# Reading a Minibinder's Interface with a CRM Domain

An isoleucine juts from a helix of our target, a bacterial CRM domain-containing protein. It is a greasy spot in a site that also includes acidic helix residues and a charged loop. Facing it is an 81-residue minibinder.

Target sequence: MALTNKQKQFLRAQAHHLNPVVLLGQHGLTDAVMAEIELALSIHELIKVRIPGQDRDDKKNMMQQIATTTGSELVQSVGHIAVFYRPDPDGTRLALPKATPGTNRR

Starting binder: MEELKEKVRGIIRRIAPNAEPALHADERRRIIFVVILKISRRTAERIARVIKSSFGEVLGIELSYVAEKRYARIRVYVRPQ

Here is the predicted structure of the unmutated complex.
């Protein structure tokens, strides 16, 4: 399920004032850290995760692993911050702007 | 709901002492969110059944299991106060 650019913009604006709910330590994506991320997404639909480190490729791989494992979408990556979105299966609590007609006609 | 959350944690520790549970009680939604690592599907199903049968205030249980990662997600739906 792909978010539109307008929806991503809205989610980034909603995320702007959030504090990171999970901070990755020097050991990276441990099982305990992944459990905390999953728990945070279950409680909140939109979360910030702090991913420290110098290597862009390592950060990209960790963000991809988080998104894949939790079934969430990465909506922002700036510096050491990554923002993930996963709607509640009973319906999102966020008022996403509606999708533009004709987008993603596959 | 903090008291029920700790009773749920106790059940998990009794049935699966090597598992790593993470729990959060959401008072507004009346849901206890549970994530359990290092657990088999069979054990997670047993935990869900025991929780459902142990507490009258539990209205329902939803279990999702991720076999590749050996972890379970449980939502415990609790009666409105």
């Amino acid at each position: 399920m792909a978010l539109t650019n307008k929806q991503k913009q809205f989610l980034r604006a909603q995320a702007h004032h959030l504090n990171p709910v999970v901070l990755l330590g020097q050991h990276g994506l441990t099982d305990a850290v992944m459990a905390e991320i999953e728990l945070a997404l279950s409680i909140h639909e939109l979360i910030k995760v702090r991913i420290p480190g110098q290597d862009r490729d390592d950060k990209k791989n960790m963000m991809q692993q988080i998104a894949t494992t939790t079934g969430s979408e990465l909506v922002q990556s700036v510096g050491h911050i990554a923002v993930f979105y996963r709607p509640d299966p009973d319906g999102t609590r966020l008022a996403l702007p509606k999708a533009t007609p004709g987008t993603n006609r596959r | 709901m903090e008291e029920l959350k700790e009773k749920v944690r106790g059940i998990i520790r009794r049935i699966a002492p090597n598992a790593e549970p993470a729990l959060h009680a959401d008072e507004r939604r009346r849901i206890i969110f549970v994530v359990i690592l290092k657990i088999s599907r069979r054990t997670a199903e047993r935990i869900a059944r025991v929780i459902k049968s142990s507490f009258g205030e539990v209205l329902g249980i939803e279990l999702s299991y991720v076999a590749e990662k050996r972890y379970a997600r449980i939502r415990v739906y609790v009666r409105p106060q």

All structures here are predicted, and every binding outcome is computed from them rather than measured.

At the start, the binder lays its strands across the target's helix. Binder H24, F33, V35 and L37 cover the stretch from target D31 to I43. Binder R73 pairs with target E38, while binder R29 and R75 pair with target D88. This design is the initial running best, and mutations carry forward only when they improve on the running best.

## R29K and V35F

R29K with V35F appears to impair predicted binding severely. Binder R29, on a loop, had hydrogen-bonded to the backbone of target I43, and binder V35 had nestled against target A35, E38 and L39. The mutant has no reliable docked arrangement. Phenylalanine may crowd the helix, or lysine may lack arginine's reach, but the two effects cannot be separated.

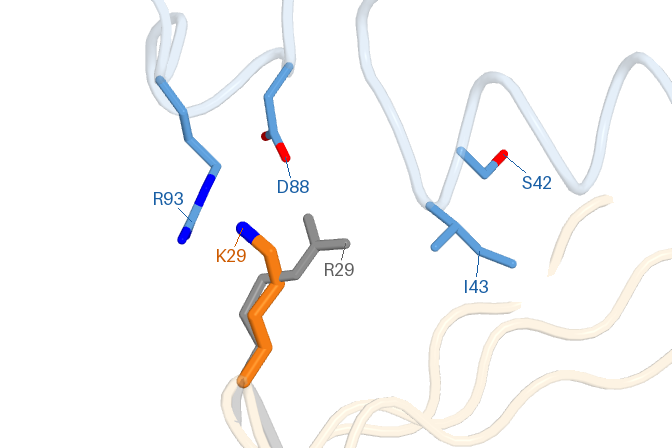
R29K laid onto the earlier design's pose, with the old side chain gray, the new one orange, and target S42, I43, D88 and R93 blue. Dashes in these pictures mark polar contacts in a single prediction; the text counts only contacts that most of the models share.

## Y71I

The Y71I mutant is expected to bind more avidly than the running best. On the binder's fourth strand, tyrosine rested on target T69, whereas isoleucine leans against target E38. A branched side chain suits a strand and may fit the glutamate's carbon stem better. Y71I joins the running best.

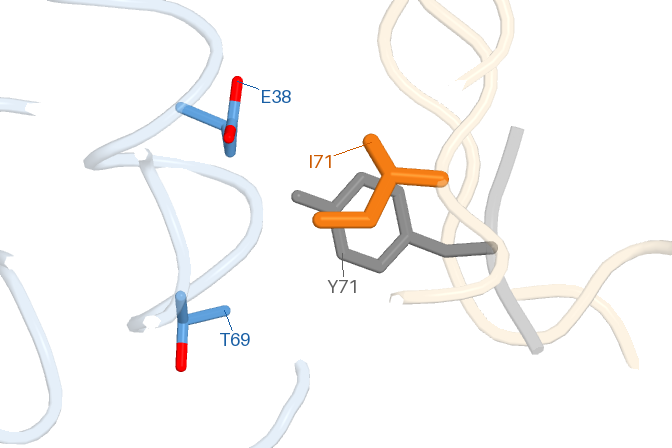
Y71I beside target E38 and T69.

## L37Y and R75K

Next comes the binder carrying L37Y and R75K, which is predicted to fall far short of the running best. Binder L37 had touched target D31, M34 and A35, and binder R75 had formed a salt bridge with target D88. No dependable complex emerges. Tyrosine could be too bulky for the leucine's place, though this pair alone cannot assign blame.

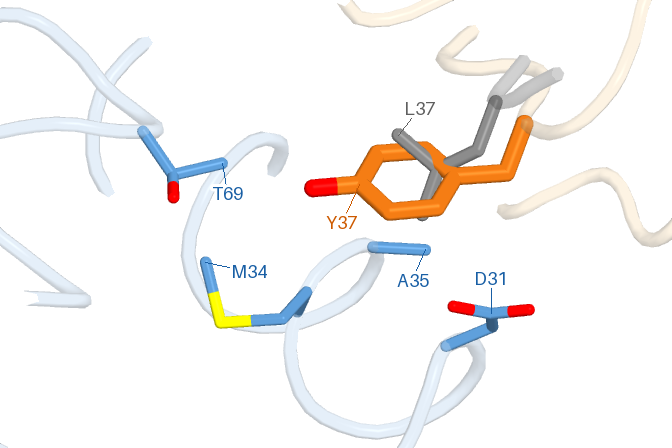
L37Y with target D31, M34, A35 and T69.

## R29F

If R29F is introduced, binding is predicted to weaken. Arginine hydrogen-bonded to the backbone of target I43, while phenylalanine finds no lasting contact. The mutation removes a positive charge near target R93, but any relief from repulsion seems too small to pay for the lost bond.

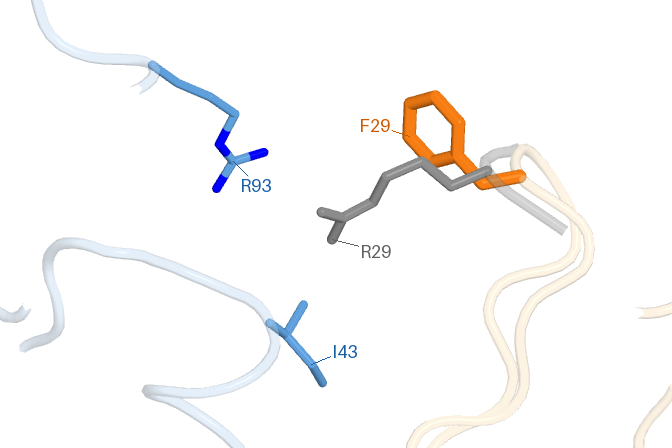
R29F near target I43 and R93.

## K52Y and E62R

Computed against the running best, K52Y with E62R comes out about flat for binding. Binder position 52, on the second helix, has no stable target contact either way. E62R replaces a like-charge encounter with target D90 by a salt bridge, and binder R75 and Y77 also gain bonds to that aspartate. These contacts do not explain the lack of improvement. Neither mutation is kept.

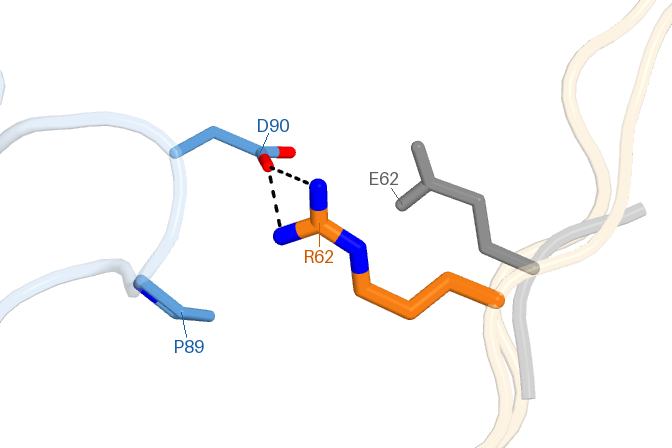
E62R alongside target P89 and D90.

## V35R and I71P

In the V35R and I71P variant, the modelled association is far weaker than in the running best. Binder V35 and I71 had both pressed against target E38, with the valine also meeting target A35 and L39. The binder can no longer be placed with confidence. Arginine is probably too large for the valine's niche, and proline could disrupt the strand's backbone hydrogen bonds.

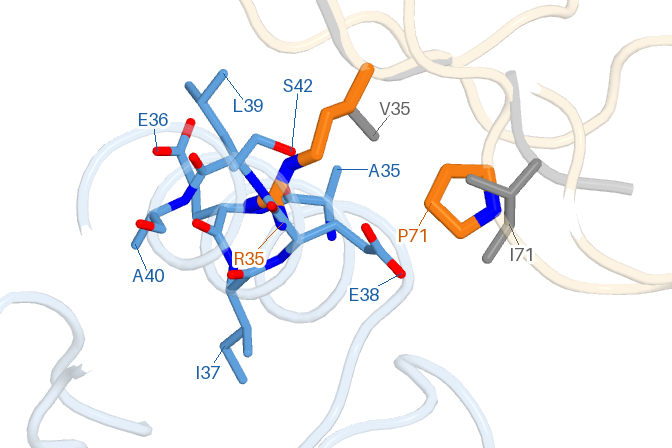
V35R and I71P laid onto the earlier design's pose, with target A35 through A40 and S42.

## H24M and R73W

H24M with R73W appears to reduce computed binding sharply. Binder H24 had lain against target L39 and I43. Binder R73 had made both a salt bridge to target E38 and a hydrogen bond to the backbone of target T70. No trustworthy pose remains. Tryptophan cannot supply the charge, and methionine lacks histidine's flat ring, so either could contribute.

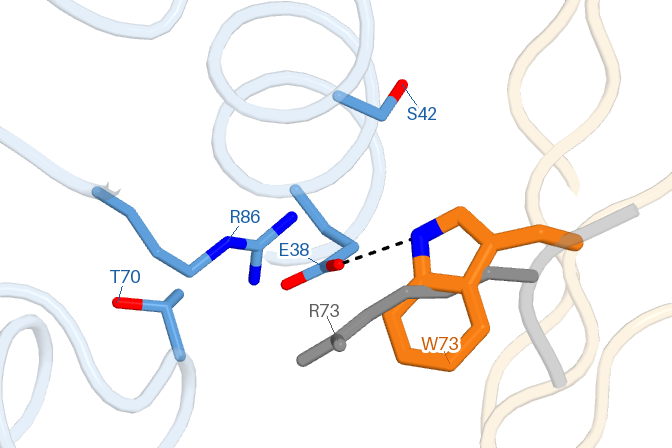
R73W among target E38, S42, T70 and R86.

## H24E and L37Q

The H24E and L37Q mutant should, by prediction, bind much less avidly than the running best. The old side chains covered largely nonpolar surface: target L39 and I43 for the histidine, target M34 and A35 for the leucine. Burying a charge and an amide there is likely costly, although the mutant's placement is too uncertain to show it.

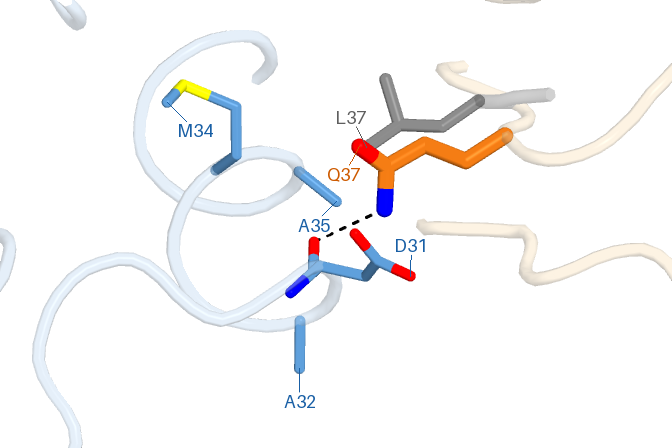
L37Q with target D31, A32, M34 and A35.

## F33S

Here the binder carries F33S and underperforms the running best in predicted binding. The ring, on the second strand, covered target S42 and I43, while serine only grazes target L39 and I43. Binder R29 also loses its hydrogen bond to the target backbone. New contacts from binder A22, K69 and R75 apparently cannot make up the difference.

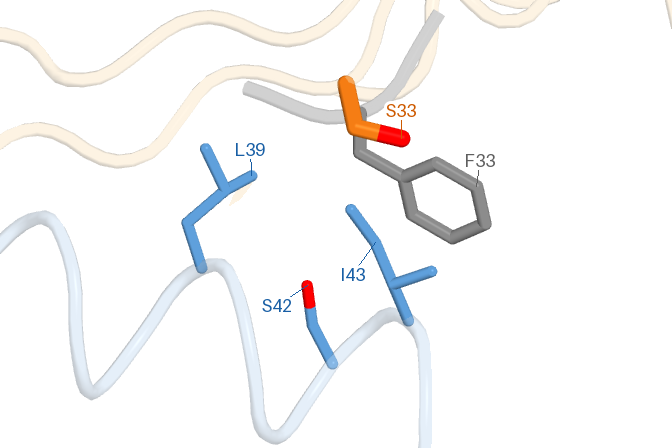
F33S facing target L39, S42 and I43.

## R29W and K38R

If R29W and K38R are introduced, modelled binding drops steeply. Binder R38 preserves the lysine's salt bridge to target D31, though not its close packing. Binder W29 gives up the hydrogen bond to target I43, and binder F33 slips off target S42. Together with R29F, this suggests that aromatics serve position 29 poorly, but K38R may add to the damage.

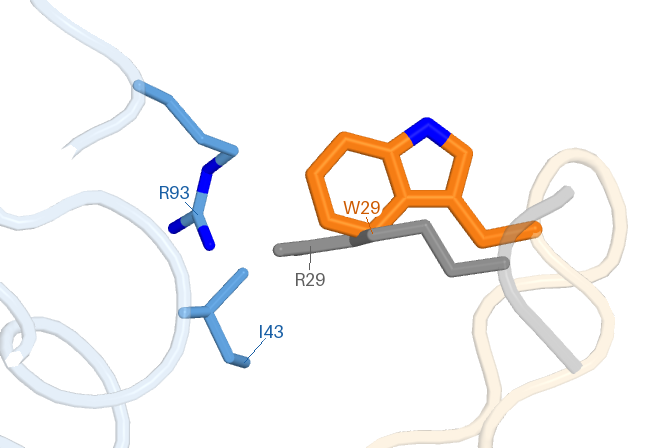
R29W near target I43 and R93.

## F33M and R73E

Set against the running best, F33M with R73E computes as strongly negative for binding. The mutations remove the ring covering target S42 and I43 and reverse the charge facing target E38. With no credible complex to inspect, repulsion between the glutamates is a reasonable inference, perhaps compounded by looser packing from methionine.

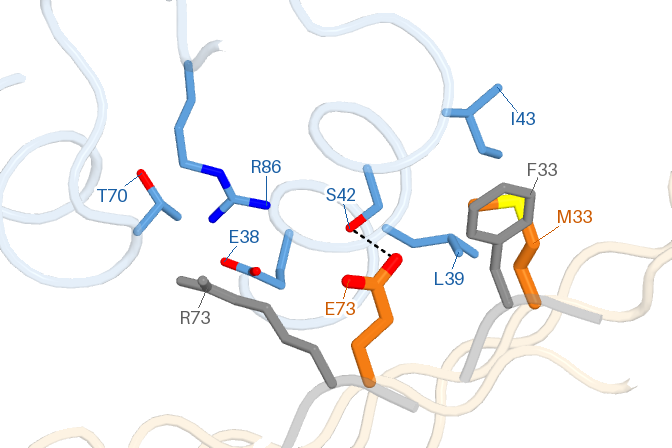
F33M and R73E with target E38, L39, S42, I43, T70 and R86.

## E62D and R75K

In the E62D and R75K variant, predicted binding is stronger than in the running best. Both side chains shorten while keeping their charges: binder D62 remains near target D90, and binder K75 still pairs with target D88. Binder R73 gains packing against target R86, but the contacts offer little further explanation. Both mutations carry forward. That lysine is tolerated here points toward L37Y as the trouble in the earlier pairing.

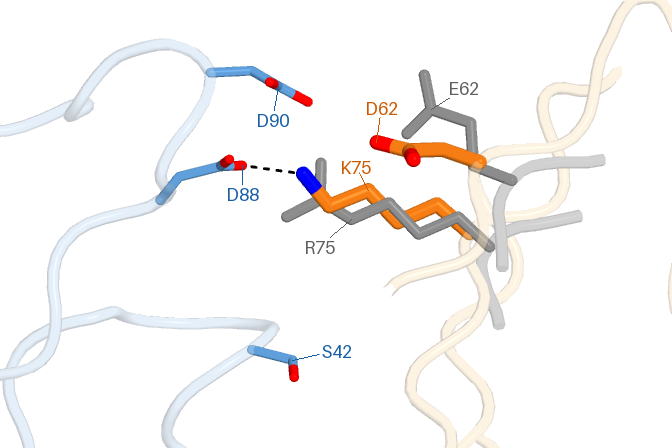
R75K and E62D beside target S42, D88 and D90.

## F33L and K69Q

F33L with K69Q appears to impair modelled binding greatly. Leucine still reaches target I43 but not S42. In a binder loop, glutamine merely brushes target T68 and T69, where lysine had rested on the latter. Binder R29 and R73 both lose their hydrogen bonds to the target backbone, suggesting that small packing changes can loosen the wider interface.

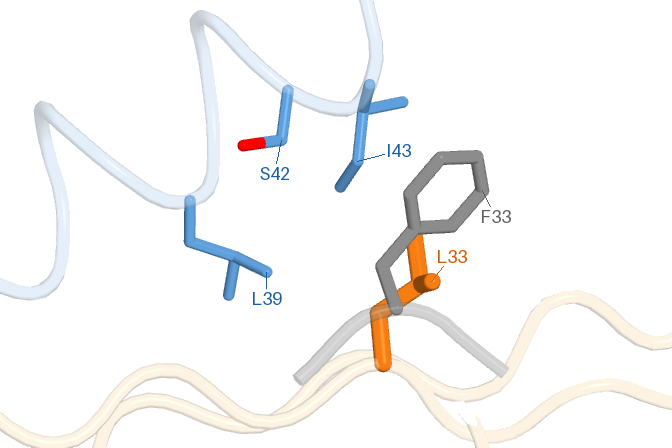
F33L facing target L39, S42 and I43.

## E20K and H24V

The E20K and H24V mutant is expected to bind far less avidly than the running best. Binder position 20 trades a glancing contact with target A32 for one with target D31. Valine keeps histidine's partners, target L39 and I43, although nearby binder A22 loses touch with that leucine. The first strand may sit less snugly, but such modest changes do not fully explain so large a drop.

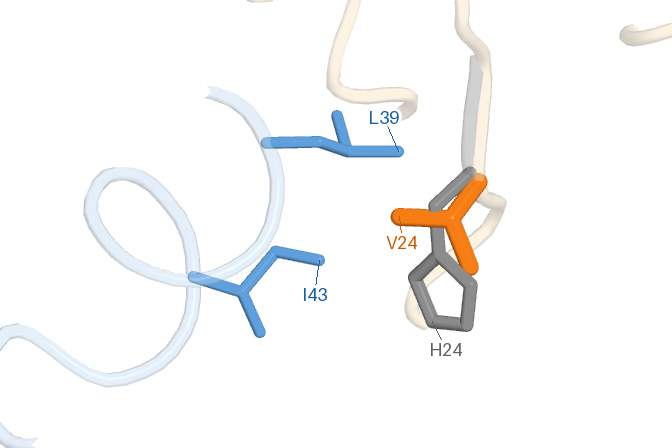
H24V against target L39 and I43.

## F33Q

This design carries F33Q and trails the running best by a wide margin in computed binding. Glutamine only skims target L39 and I43, where phenylalanine sat firmly on target S42 and I43. As with serine, binder R29 loses its hydrogen bond, and added contacts, here from binder E20 and A22, bring no rescue. The ring may both cover the helix and help position that arginine.

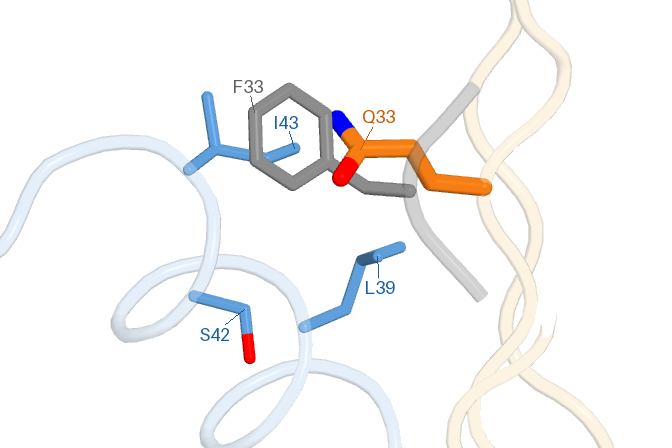
F33Q facing target L39, S42 and I43.

## D62R and S64R

If D62R and S64R are introduced, binding is predicted to improve. On the third strand, binder R62 turns a like-charge approach to target D90 into packing and a salt bridge. Binder R64, replacing a serine with no regular contact, lies against target P89 and also pairs with target D90. Arginine at 62 brought no gain alongside K52Y, so R64 or the combination may matter, though neither is isolated. Both enter the running best.

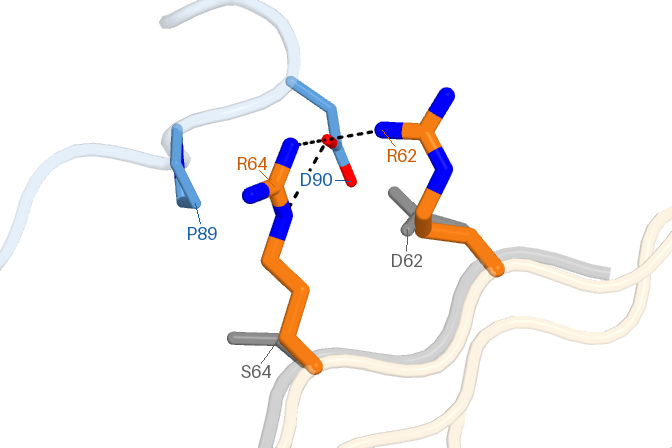
D62R and S64R alongside target P89 and D90.

## F33S and R73A

Compared with the running best, the computed outcome for F33S with R73A is heavily negative. Serine makes only faint contact with the target helix. Alanine touches target E38 but forfeits the salt bridge and the hydrogen bond to target T70. The binder shifts: its R64 leaves target P89 and bonds to target E38 and T69, while its K38 loses the salt bridge to target D31. Removing two anchors probably lets it settle into a poorer position.

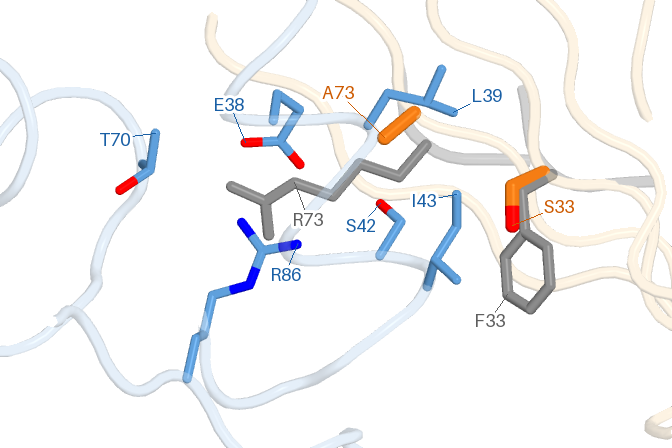
R73A and F33S with target E38, L39, S42, I43, T70 and R86.

## The overall best: E62R, S64R, Y71I and R75K

The top design in this series combines Y71I, R75K, S64R and E62R, the last reached by way of aspartate. Its predicted binding is far better than the starting design's, and its interface is modelled with confidence.

Final binder: MEELKEKVRGIIRRIAPNAEPALHADERRRIIFVVILKISRRTAERIARVIKSSFGEVLGIRLRYVAEKRIARIKVYVRPQ

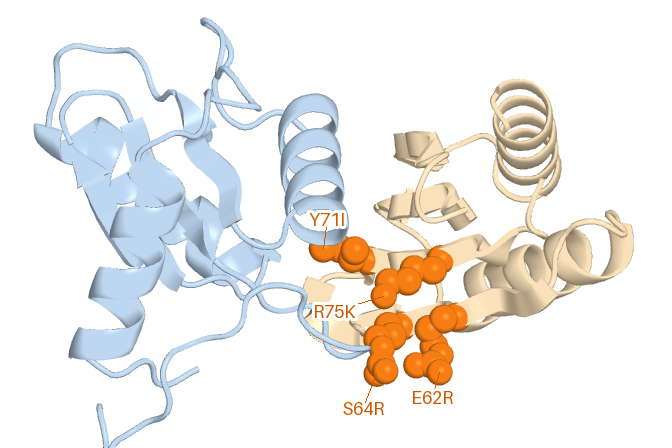
The whole final complex, with the target pale blue, the binder pale orange, and side chains that differ from the start as orange spheres.

## What this target wants

Along the target helix, the predictions favor closely fitted packing. The clearest case is binder F33 over target S42 and I43, where serine and glutamine each lose ground on their own. Isoleucine is preferred to tyrosine at binder position 71. Binder H24, V35 and L37 also look worth keeping, although their bulkier, more polar or otherwise reshaped replacements come only in pairs of mutations.

Around that core, the predictions favor positive side chains with specific partners: binder R29 for the backbone of target I43, binder R73 for target E38, and binder K38 for target D31. Binder R62, R64 and K75 together meet the target's acidic loop at D88 and D90.

The models argue against aromatics at binder position 29 and against giving up the ring at 33. With less direct evidence, they also discourage crowding positions 35 and 37, placing proline in the fourth strand, and removing or reversing the charge at 73.